A nanobody and its mutants against the toxin RelE

The surface of RelE covered by this nanobody consisted mostly of loops, with a little strand and helix, and mixed acidic side chains with arginines and nonpolar residues. RelE is the toxin of a bacterial addiction module. All structures and binding effects described here came from computation, and none was measured.

Target sequence: MTWSVTLAWKVELTDTAKKQLAKLDKTQAQRITKYLRRVMMLEDPRDAGKALTGNFRTYWRYRVGDYRVICELRDDELVIVAVMIGHRSEVYE

Starting binder: QVQLQESGGGLVQPGGSLRLSCAASGFTFRYYTMNWVRQAPGEGREWVSSISSYGDRIYYADSVKGRFTIARDNVKNTLYLLMDSLKSDDTAVYYCARRWGIRRGRVSGSSSWGQGTQVTVSS

A model of the two together, with the target as the first chain:
């Protein structure tokens, strides 16, 4: 099959990110979740947020109020993997 | 503006080889998975191969496995396709594309496709 329905990106959270999200109050967790739902509907999730460039890996950082969501973007799988969620004071800007 | 310029196509005999290139500009090449896609006359576009941003994940369509090799140079912002053991069924216009998921169609804006490069395999 050479054609498929155009699909939105899928969001997955690492175990670390799940624990971090679970520690937030409900309102903040909902704001972050809602933000990620909007990002996954983008044609290119890199149109929001900013690159965090490391040695051999580039992560993507999204801002939701005072919180930061660090993601790995896998174009080949159409998956956004949230690897860390934390307050701006805990996550480098 | 995203720009992709394919080159390296030509006329070749069955069993021959070609090396395609795709020069990329207008975006940060090293952030994106890159893809080769081909279109034979009267057919839809067929995914050929993908390479992740750092080259650590590589995928091929079954029809080209063992014969084609995808590569990228993130310093020169260039994508390559080395084609060996070419067959008549490989005759097509070859395009490079940004963000074409494996087994999924994805249409980027109008600047996501170049004019392509013609590969013709004929005895």
């Amino acid at each position: 099959m050479t054609w498929s329905v155009t699909l939105a990106w899928k969001v997955e959270l690492t175990d670390t990110a799940k624990k971090q999200l679970a520690k937030l109050d409900k309102t903040q967790a909902q704001r972050i979740t809602k933000y990620l739902r909007r990002v996954m509907m983008l044609e290119d999730p890199r149109d929001a947020g900013k690159a965090l460039t490391g040695n051999f890996r580039t992560y993507w950082r999204y801002r939701v109020g005072d919180y930061r969501v660090i993601c790995e973007l896998r174009d080949d799988e159409l998956v956004i993997v949230a690897v860390m969620i934390g307050h701006r004071s805990e996550v480098y800007e | 503006q995203v720009q992709l310029q394919e080159s390296g196509g030509g006329l070749v005999q069955p069993g021959g080889s070609l090396r395609l290139s795709c020069a990329a500009s207008g975006f940060t090449f090293r952030y994106y998975t890159m893809n080769w896609v081909r279109q034979a006359p009267g057919e839809g576009r067929e995914w050929v191969s993908s390479i992740s941003s750092y080259g650590d994940r590589i995928y091929y369509a079954d029809s080209v496995k063992g014969r084609f090799t995808i590569a990228r140079d993130n310093v020169k912002n260039t994508l390559y396709l080395l084609m060996d053991s070419l067959k008549s069924d490989d005759t097509a216009v070859y395009y490079c594309a940004r963000r074409w998921g494996i087994r999924r169609g994805r249409v980027s804006g109008s600047s996501s496709w170049g004019q392509g490069t013609q590969v013709t395999v004929s005895s």

Residues are numbered sequentially along each chain, without an antibody numbering scheme, and CDR1, CDR2 and CDR3 are the nanobody's binding loops. Each mutant was compared with the parent, meaning the best design up to that point.

The mutant with lysine in place of Arg104 was predicted to bind about as well as the parent and was not kept. This CDR3 arginine only grazed the target's Glu77 and Leu78, and lysine made no lasting contact. The swap preserved the positive charge at a position that apparently had little to lose.

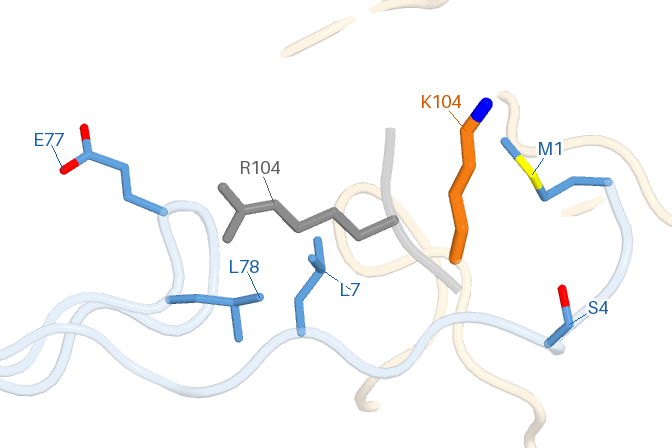
Lysine (orange) in place of binder Arg104 (gray), with target residues including Glu77 and Leu78 in blue. Dashes in these pictures mark polar contacts in a single prediction; the text goes by what most predictions agree on, which may be fewer bonds.

With phenylalanine in place of both Ile102 and Arg106, the modelled interaction was essentially unaffected, and the parent stayed. In CDR3, Phe102 rested against target Asp76, which isoleucine had only brushed, while Phe106 lay against target Leu78 as arginine had. An arginine's hydrocarbon stem can meet a leucine much as a ring can, which may explain the even trade.

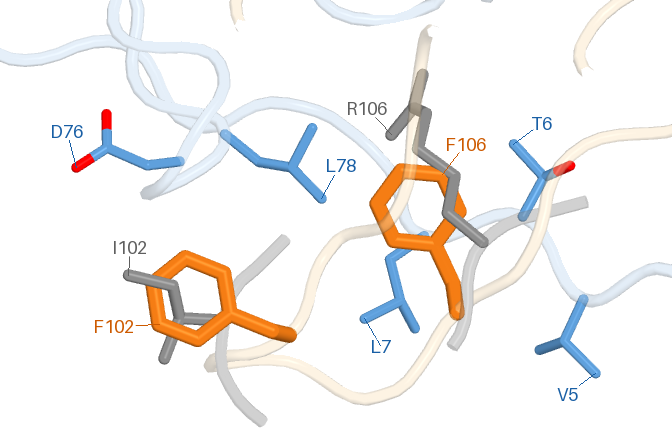
Phenylalanines in place of binder Ile102 and Arg106, with target Leu7, Asp76 and Leu78 and the parent overlaid on the new pose.

The binder was next altered by alanine in place of Tyr32, and its predicted grip loosened. This CDR1 tyrosine had hydrogen-bonded to target Asp44 and packed against both that residue and Arg46. The mutant could not be placed reliably on RelE and was dropped. A methyl group offers neither a hydroxyl nor a broad face, so the loss of both probably mattered.

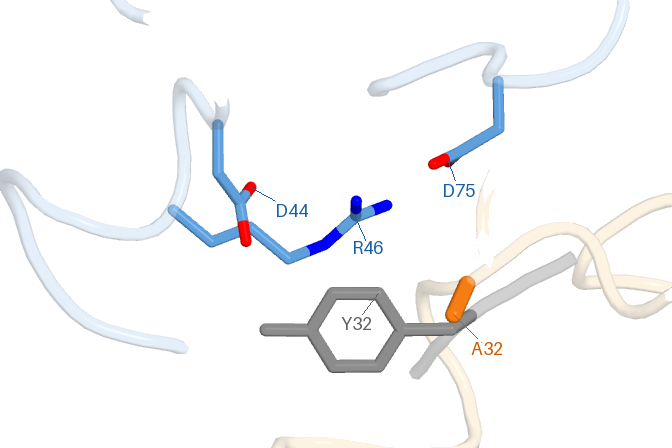
Alanine in place of binder Tyr32, with target Asp44, Arg46 and Asp75.

Isoleucine in place of Tyr31, together with glutamine in place of Arg103, was predicted to disfavor binding. Tyr31 in CDR1 had lain against the target's Ala51, Thr58 and Trp60, with a backbone hydrogen bond to Arg46, whereas binder Arg103 had no regular partner. The mutant had no convincing pose and was set aside. Losing the aromatic ring seemed the likelier cause, although the mutations were not separated.

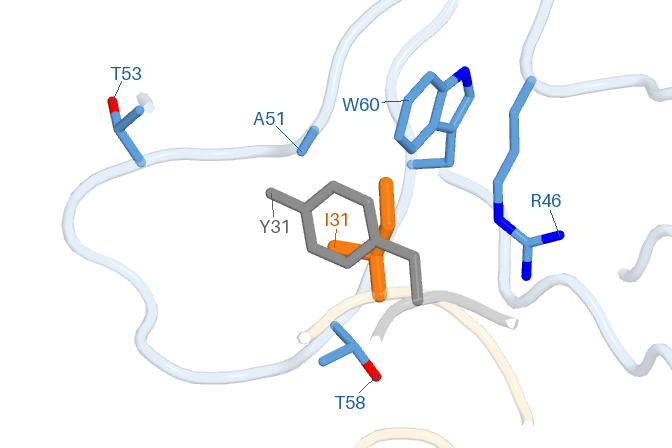
Isoleucine in place of binder Tyr31, with target Arg46, Ala51, Thr58 and Trp60.

The mutant with serine in place of Arg30 and arginine in place of Ile102 was expected to bind as well as the parent, which was retained. Position 30 made no persistent contact in either form, and position 102 lost its light touch on target Asp76. Elsewhere, binder Arg103 gained a hydrogen bond to the backbone of target Ala8, and binder Val107 met target Val5. New contacts did not guarantee a better prediction.

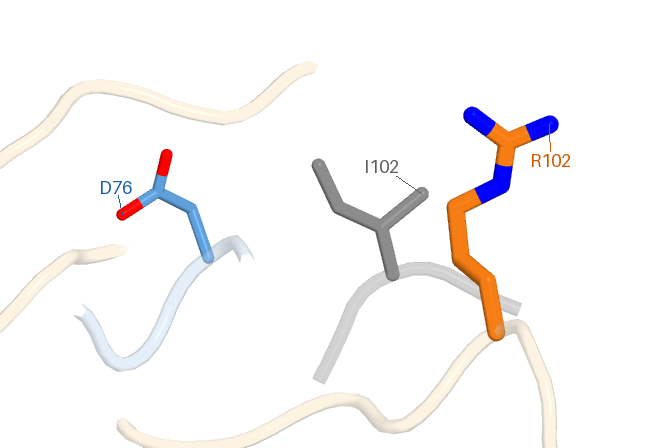
Arginine in place of binder Ile102, with target Asp76.

With leucine in place of Tyr59 and alanine in place of Ser108, the computed interaction was disfavored, and neither mutation was kept. Tyr59 in CDR2 had packed against target Asp76 and hydrogen-bonded to it, while Ser108 had no stable contact. The mutant's placement was uncertain. A leucine side chain cannot hydrogen-bond to a carboxylate, making it the more plausible culprit, though alanine may have contributed.

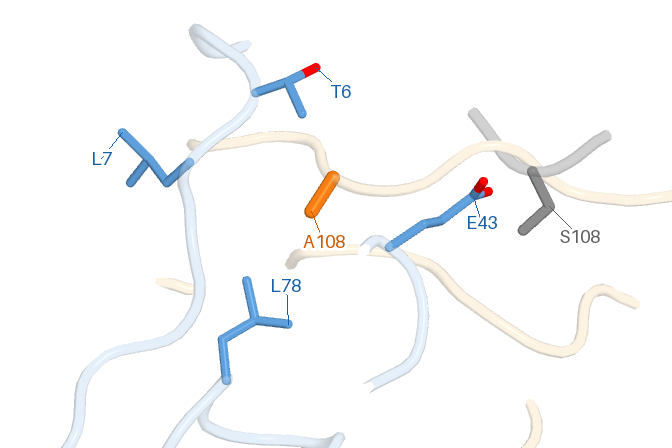
Alanine in place of binder Ser108, overlaid on the parent's pose, with target Thr6, Leu7, Glu43 and Leu78.

Tyrosine in place of Thr33 loosened the binder's predicted hold and was discarded. The small CDR1 threonine had sat against target Asp75 and Asp76, with a backbone hydrogen bond to Asp75. No dependable pose emerged for the mutant. A bulky ring may have kept the backbone from approaching this acidic loop closely enough.

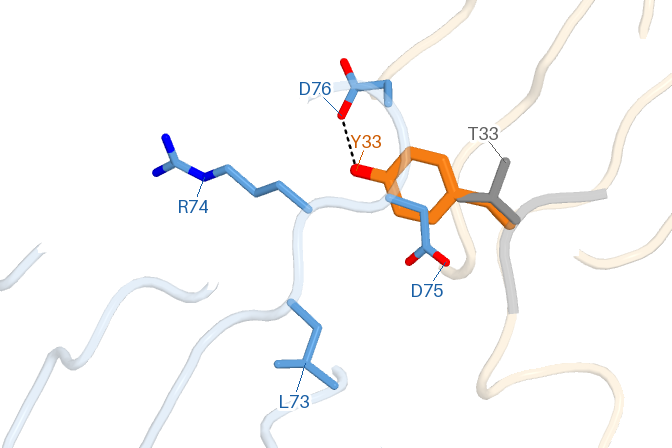
Tyrosine in place of binder Thr33, with target Arg74, Asp75 and Asp76.

Histidine in place of Thr33, combined with glutamine in place of Asp56, disfavored binding in the prediction, so the parent stood. Beyond Thr33's contacts with the acidic loop, the parent had a salt bridge from its Asp56 to the target's Arg57, which neutral glutamine could not form. The mutant's pose was unresolved. Crowding at position 33 would fit the tyrosine result, but either mutation could have been responsible.

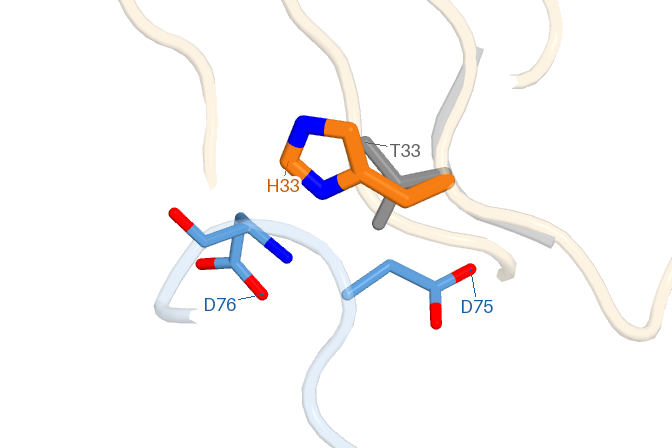
Histidine in place of binder Thr33, overlaid on the parent's pose, with target Asp75 and Asp76.

The mutant with aspartate in place of Ser108 was predicted to bind about as tightly as the parent and was not adopted. Neither side chain touched RelE consistently, although the binder's pose shifted. The added charge apparently found nothing to pair with or repel.

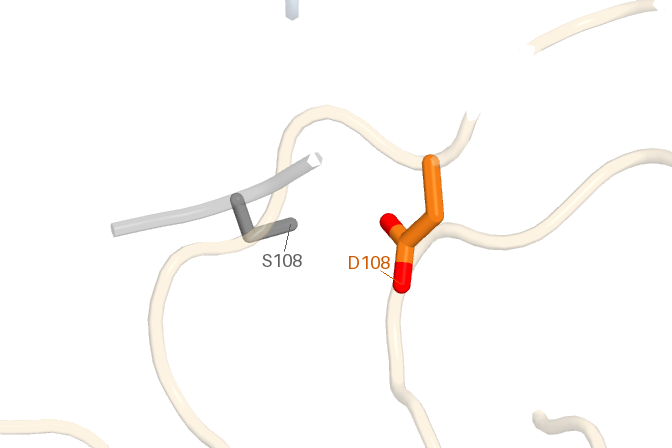
Aspartate in place of binder Ser108, with the parent overlaid on the new pose and no target residue near enough to draw.

With tryptophan in place of Tyr31 and isoleucine in place of Arg104, the modelled interaction was favored, and this mutant became the parent. Trp31 kept the backbone hydrogen bond to target Arg46 and the packing against Ala51, Thr58 and Trp60, and now lay against Arg46 as well. Ile104 only skimmed target Glu77, no longer reaching Leu78. Elsewhere, binder Val107 met target Trp3, and binder Arg99 stopped packing against target Glu43. The larger ring plausibly covered its patch more fully, but the gain belonged to the pair of mutations.

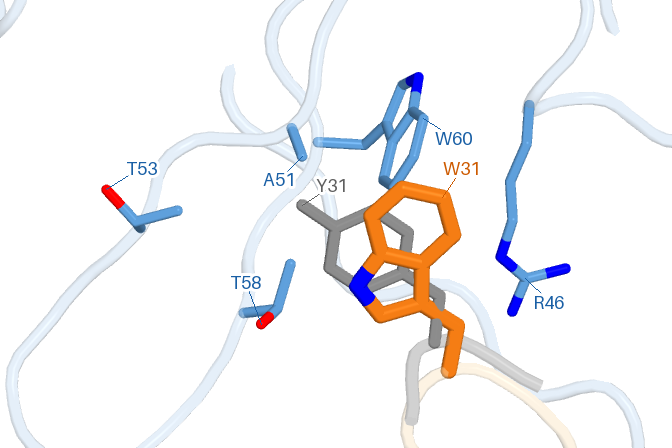
Tryptophan in place of binder Tyr31, with target Arg46, Ala51, Thr58 and Trp60.

This new parent was altered by asparagine in place of Tyr59, and its predicted grip loosened greatly. Tyrosine had still been packing against and hydrogen-bonding to target Asp76, whereas the mutant had no trustworthy pose and was rejected. Asparagine is polar but short. Taken with the earlier leucine mutant, this suggested that the position needed tyrosine's reach or ring.

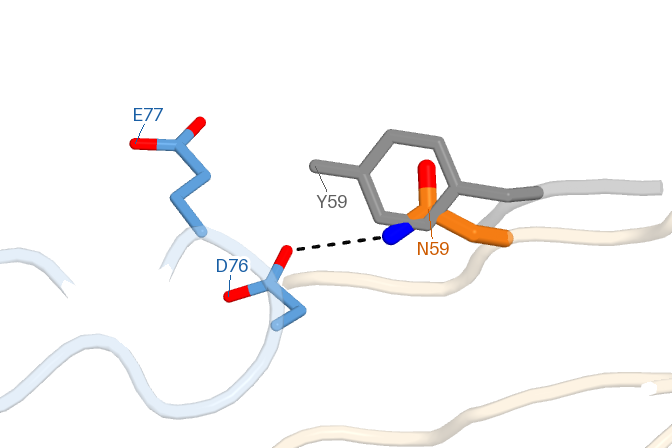
Asparagine in place of binder Tyr59, with target Asp76 and Glu77.

Leucine in place of the binder's Arg57 was predicted to disfavor binding strongly and was not kept. In the current parent, this CDR2 arginine formed salt bridges with target Glu72 and Asp76 and lay against target Arg74 despite their like charges. The mutant could not be positioned with confidence. Attraction to the acids evidently outweighed the nearby repulsion, and leucine could supply none of it.

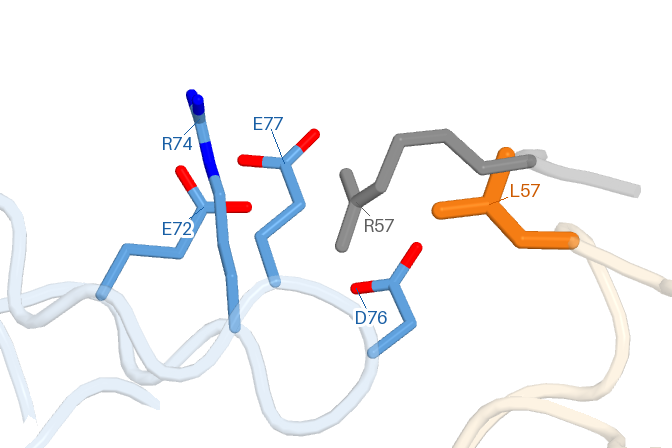
Leucine in place of binder Arg57, with target Glu72, Arg74 and Asp76.

The mutant with leucine in place of Tyr54 and tyrosine in place of Arg57 was expected to bind far less tightly than the parent and was dropped. Tyr54 in CDR2 had packed against the target's own Arg57 and hydrogen-bonded to the side chain and backbone of target Thr58. The mutations removed its hydroxyl along with the charge that paired with target Glu72 and Asp76, leaving no credible pose. Because replacing binder Arg57 alone had been so costly, the share due to position 54 remained unknown.

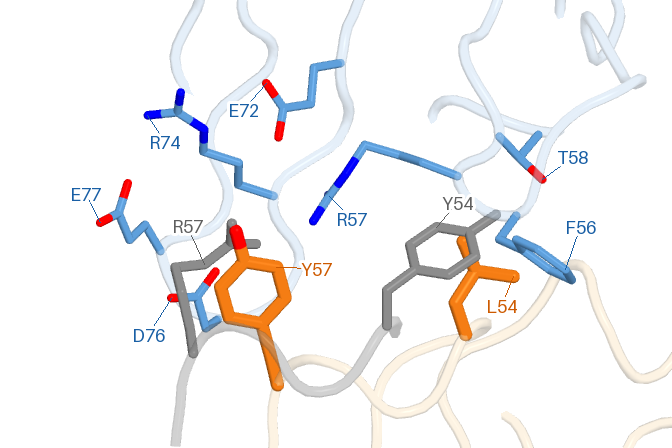
Leucine in place of binder Tyr54 and tyrosine in place of binder Arg57, with target Arg57, Thr58, Glu72 and Asp76.

With aspartate in place of Arg57 and valine in place of Arg106, the computed interaction was heavily disfavored, and the parent remained. Aspartate put a negative charge where arginine had paired with target Glu72 and Asp76, and valine shortened a side chain that had reached target Leu7 and Leu78. No reliable pose was found. Losing the salt bridges would fit every replacement of binder Arg57, though a cost from valine could not be excluded.

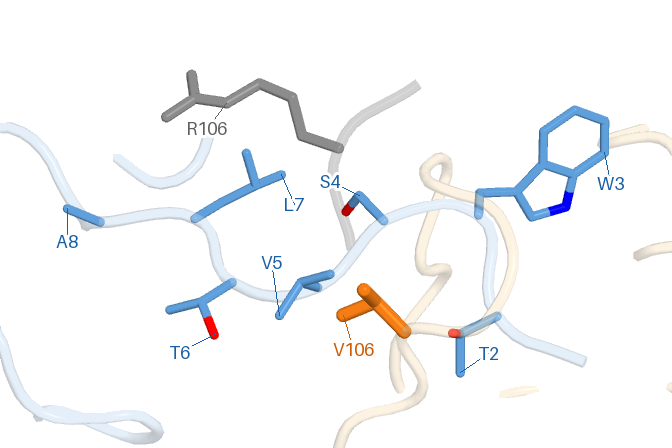
Valine in place of binder Arg106, overlaid on the parent's pose, with target residues Thr2 through Ala8.

Glycine in place of Arg99 tightened the predicted grip greatly and was carried forward. This CDR3 arginine had formed a salt bridge with target Glu43 in the starting design, but in the parent it merely brushed target Met1. Glycine itself only grazed target Asp75. Elsewhere, binder Trp100 gained packing against target Leu7, and binder Arg103 formed a salt bridge with target Glu77.

There were apparent costs too. Binder Tyr54 lost its hydrogen bond to the backbone of target Thr58, Tyr59 lost its bond to target Asp76, Arg106 left target Leu7, and Asp56 came near the like charge of target Glu72. These contacts did not explain so large a gain. Removing a bulky, little-used side chain, or adding glycine's backbone freedom, may have let CDR3 settle better.

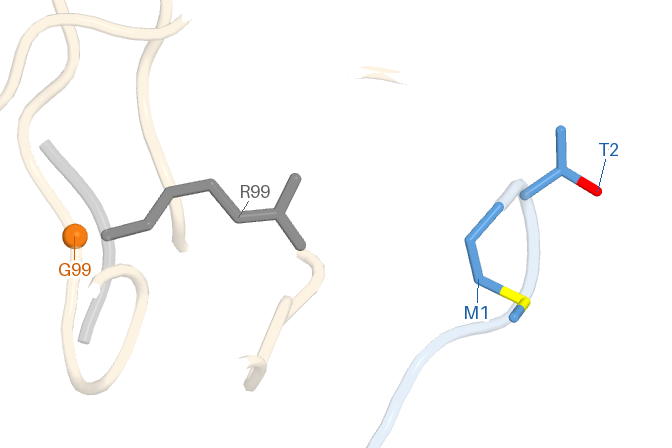
Glycine in place of binder Arg99, with target Met1 and Thr2.

Lysine in place of Ser110, together with valine in place of Ser111, was predicted to favor binding, and both were kept. Ser110 had packed against and hydrogen-bonded to target Glu43, and Lys110 held that residue through a backbone hydrogen bond, with no salt bridge seen. Val111 packed against target Trp3, where serine had lacked a steady partner. Binder Arg106 regained target Leu7 as Trp100 lost it, and binder Ser108 hydrogen-bonded to the backbone of Leu7 and met target Leu78. A nonpolar valine beside a tryptophan ring was a reasonable source of the gain, but neither mutation was tried alone.

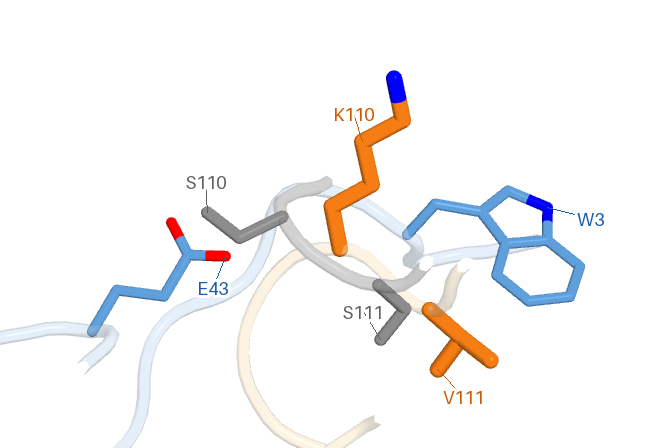
Lysine in place of binder Ser110 and valine in place of binder Ser111, with target Trp3 and Glu43.

That mutant was the best design overall. It carried Trp31, Gly99, Ile104, Lys110 and Val111 and was predicted to bind far better than the starting binder, with a confidently modelled interface.

Final binder: QVQLQESGGGLVQPGGSLRLSCAASGFTFRWYTMNWVRQAPGEGREWVSSISSYGDRIYYADSVKGRFTIARDNVKNTLYLLMDSLKSDDTAVYYCARGWGIRIGRVSGKVSWGQGTQVTVSS

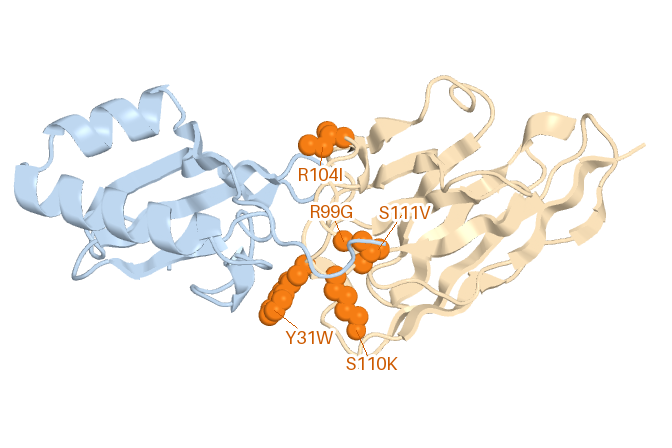
The final complex, with RelE in pale blue, the binder in pale orange and the side chains that differ from the start as orange spheres.

Taken together, the predictions favored a binder that met RelE's acidic stretch from Glu72 to Glu77 with positive charge and close backbone contact. Binder Arg57 paired with target Glu72 and Asp76, and Arg103 with target Asp76 and Glu77, while binder Thr33, Trp100 and Gly101 hydrogen-bonded to target Asp75. They also favored aromatic side chains in CDR1, with tyrosine at 32 against target Asp44 and Arg46 and, less certainly, tryptophan at 31 against target Arg46, Ala51 and Trp60. Binder Tyr54 and Trp100 supplied further packing, though the former was never changed alone and the latter never changed at all.

In CDR3, the predictions favored glycine at 99 and the pairing of lysine at 110 with valine at 111, which joined framework Trp113 against target Trp3. Binder positions 30, 102, 104, 106 and 108 tolerated at least some substitutions. The changes to avoid were a bulky ring at 33, alanine at 32, loss of the arginine at 57, and shorter side chains at 59, although Tyr59 was tested only in earlier parents and was no longer among the final design's contacts.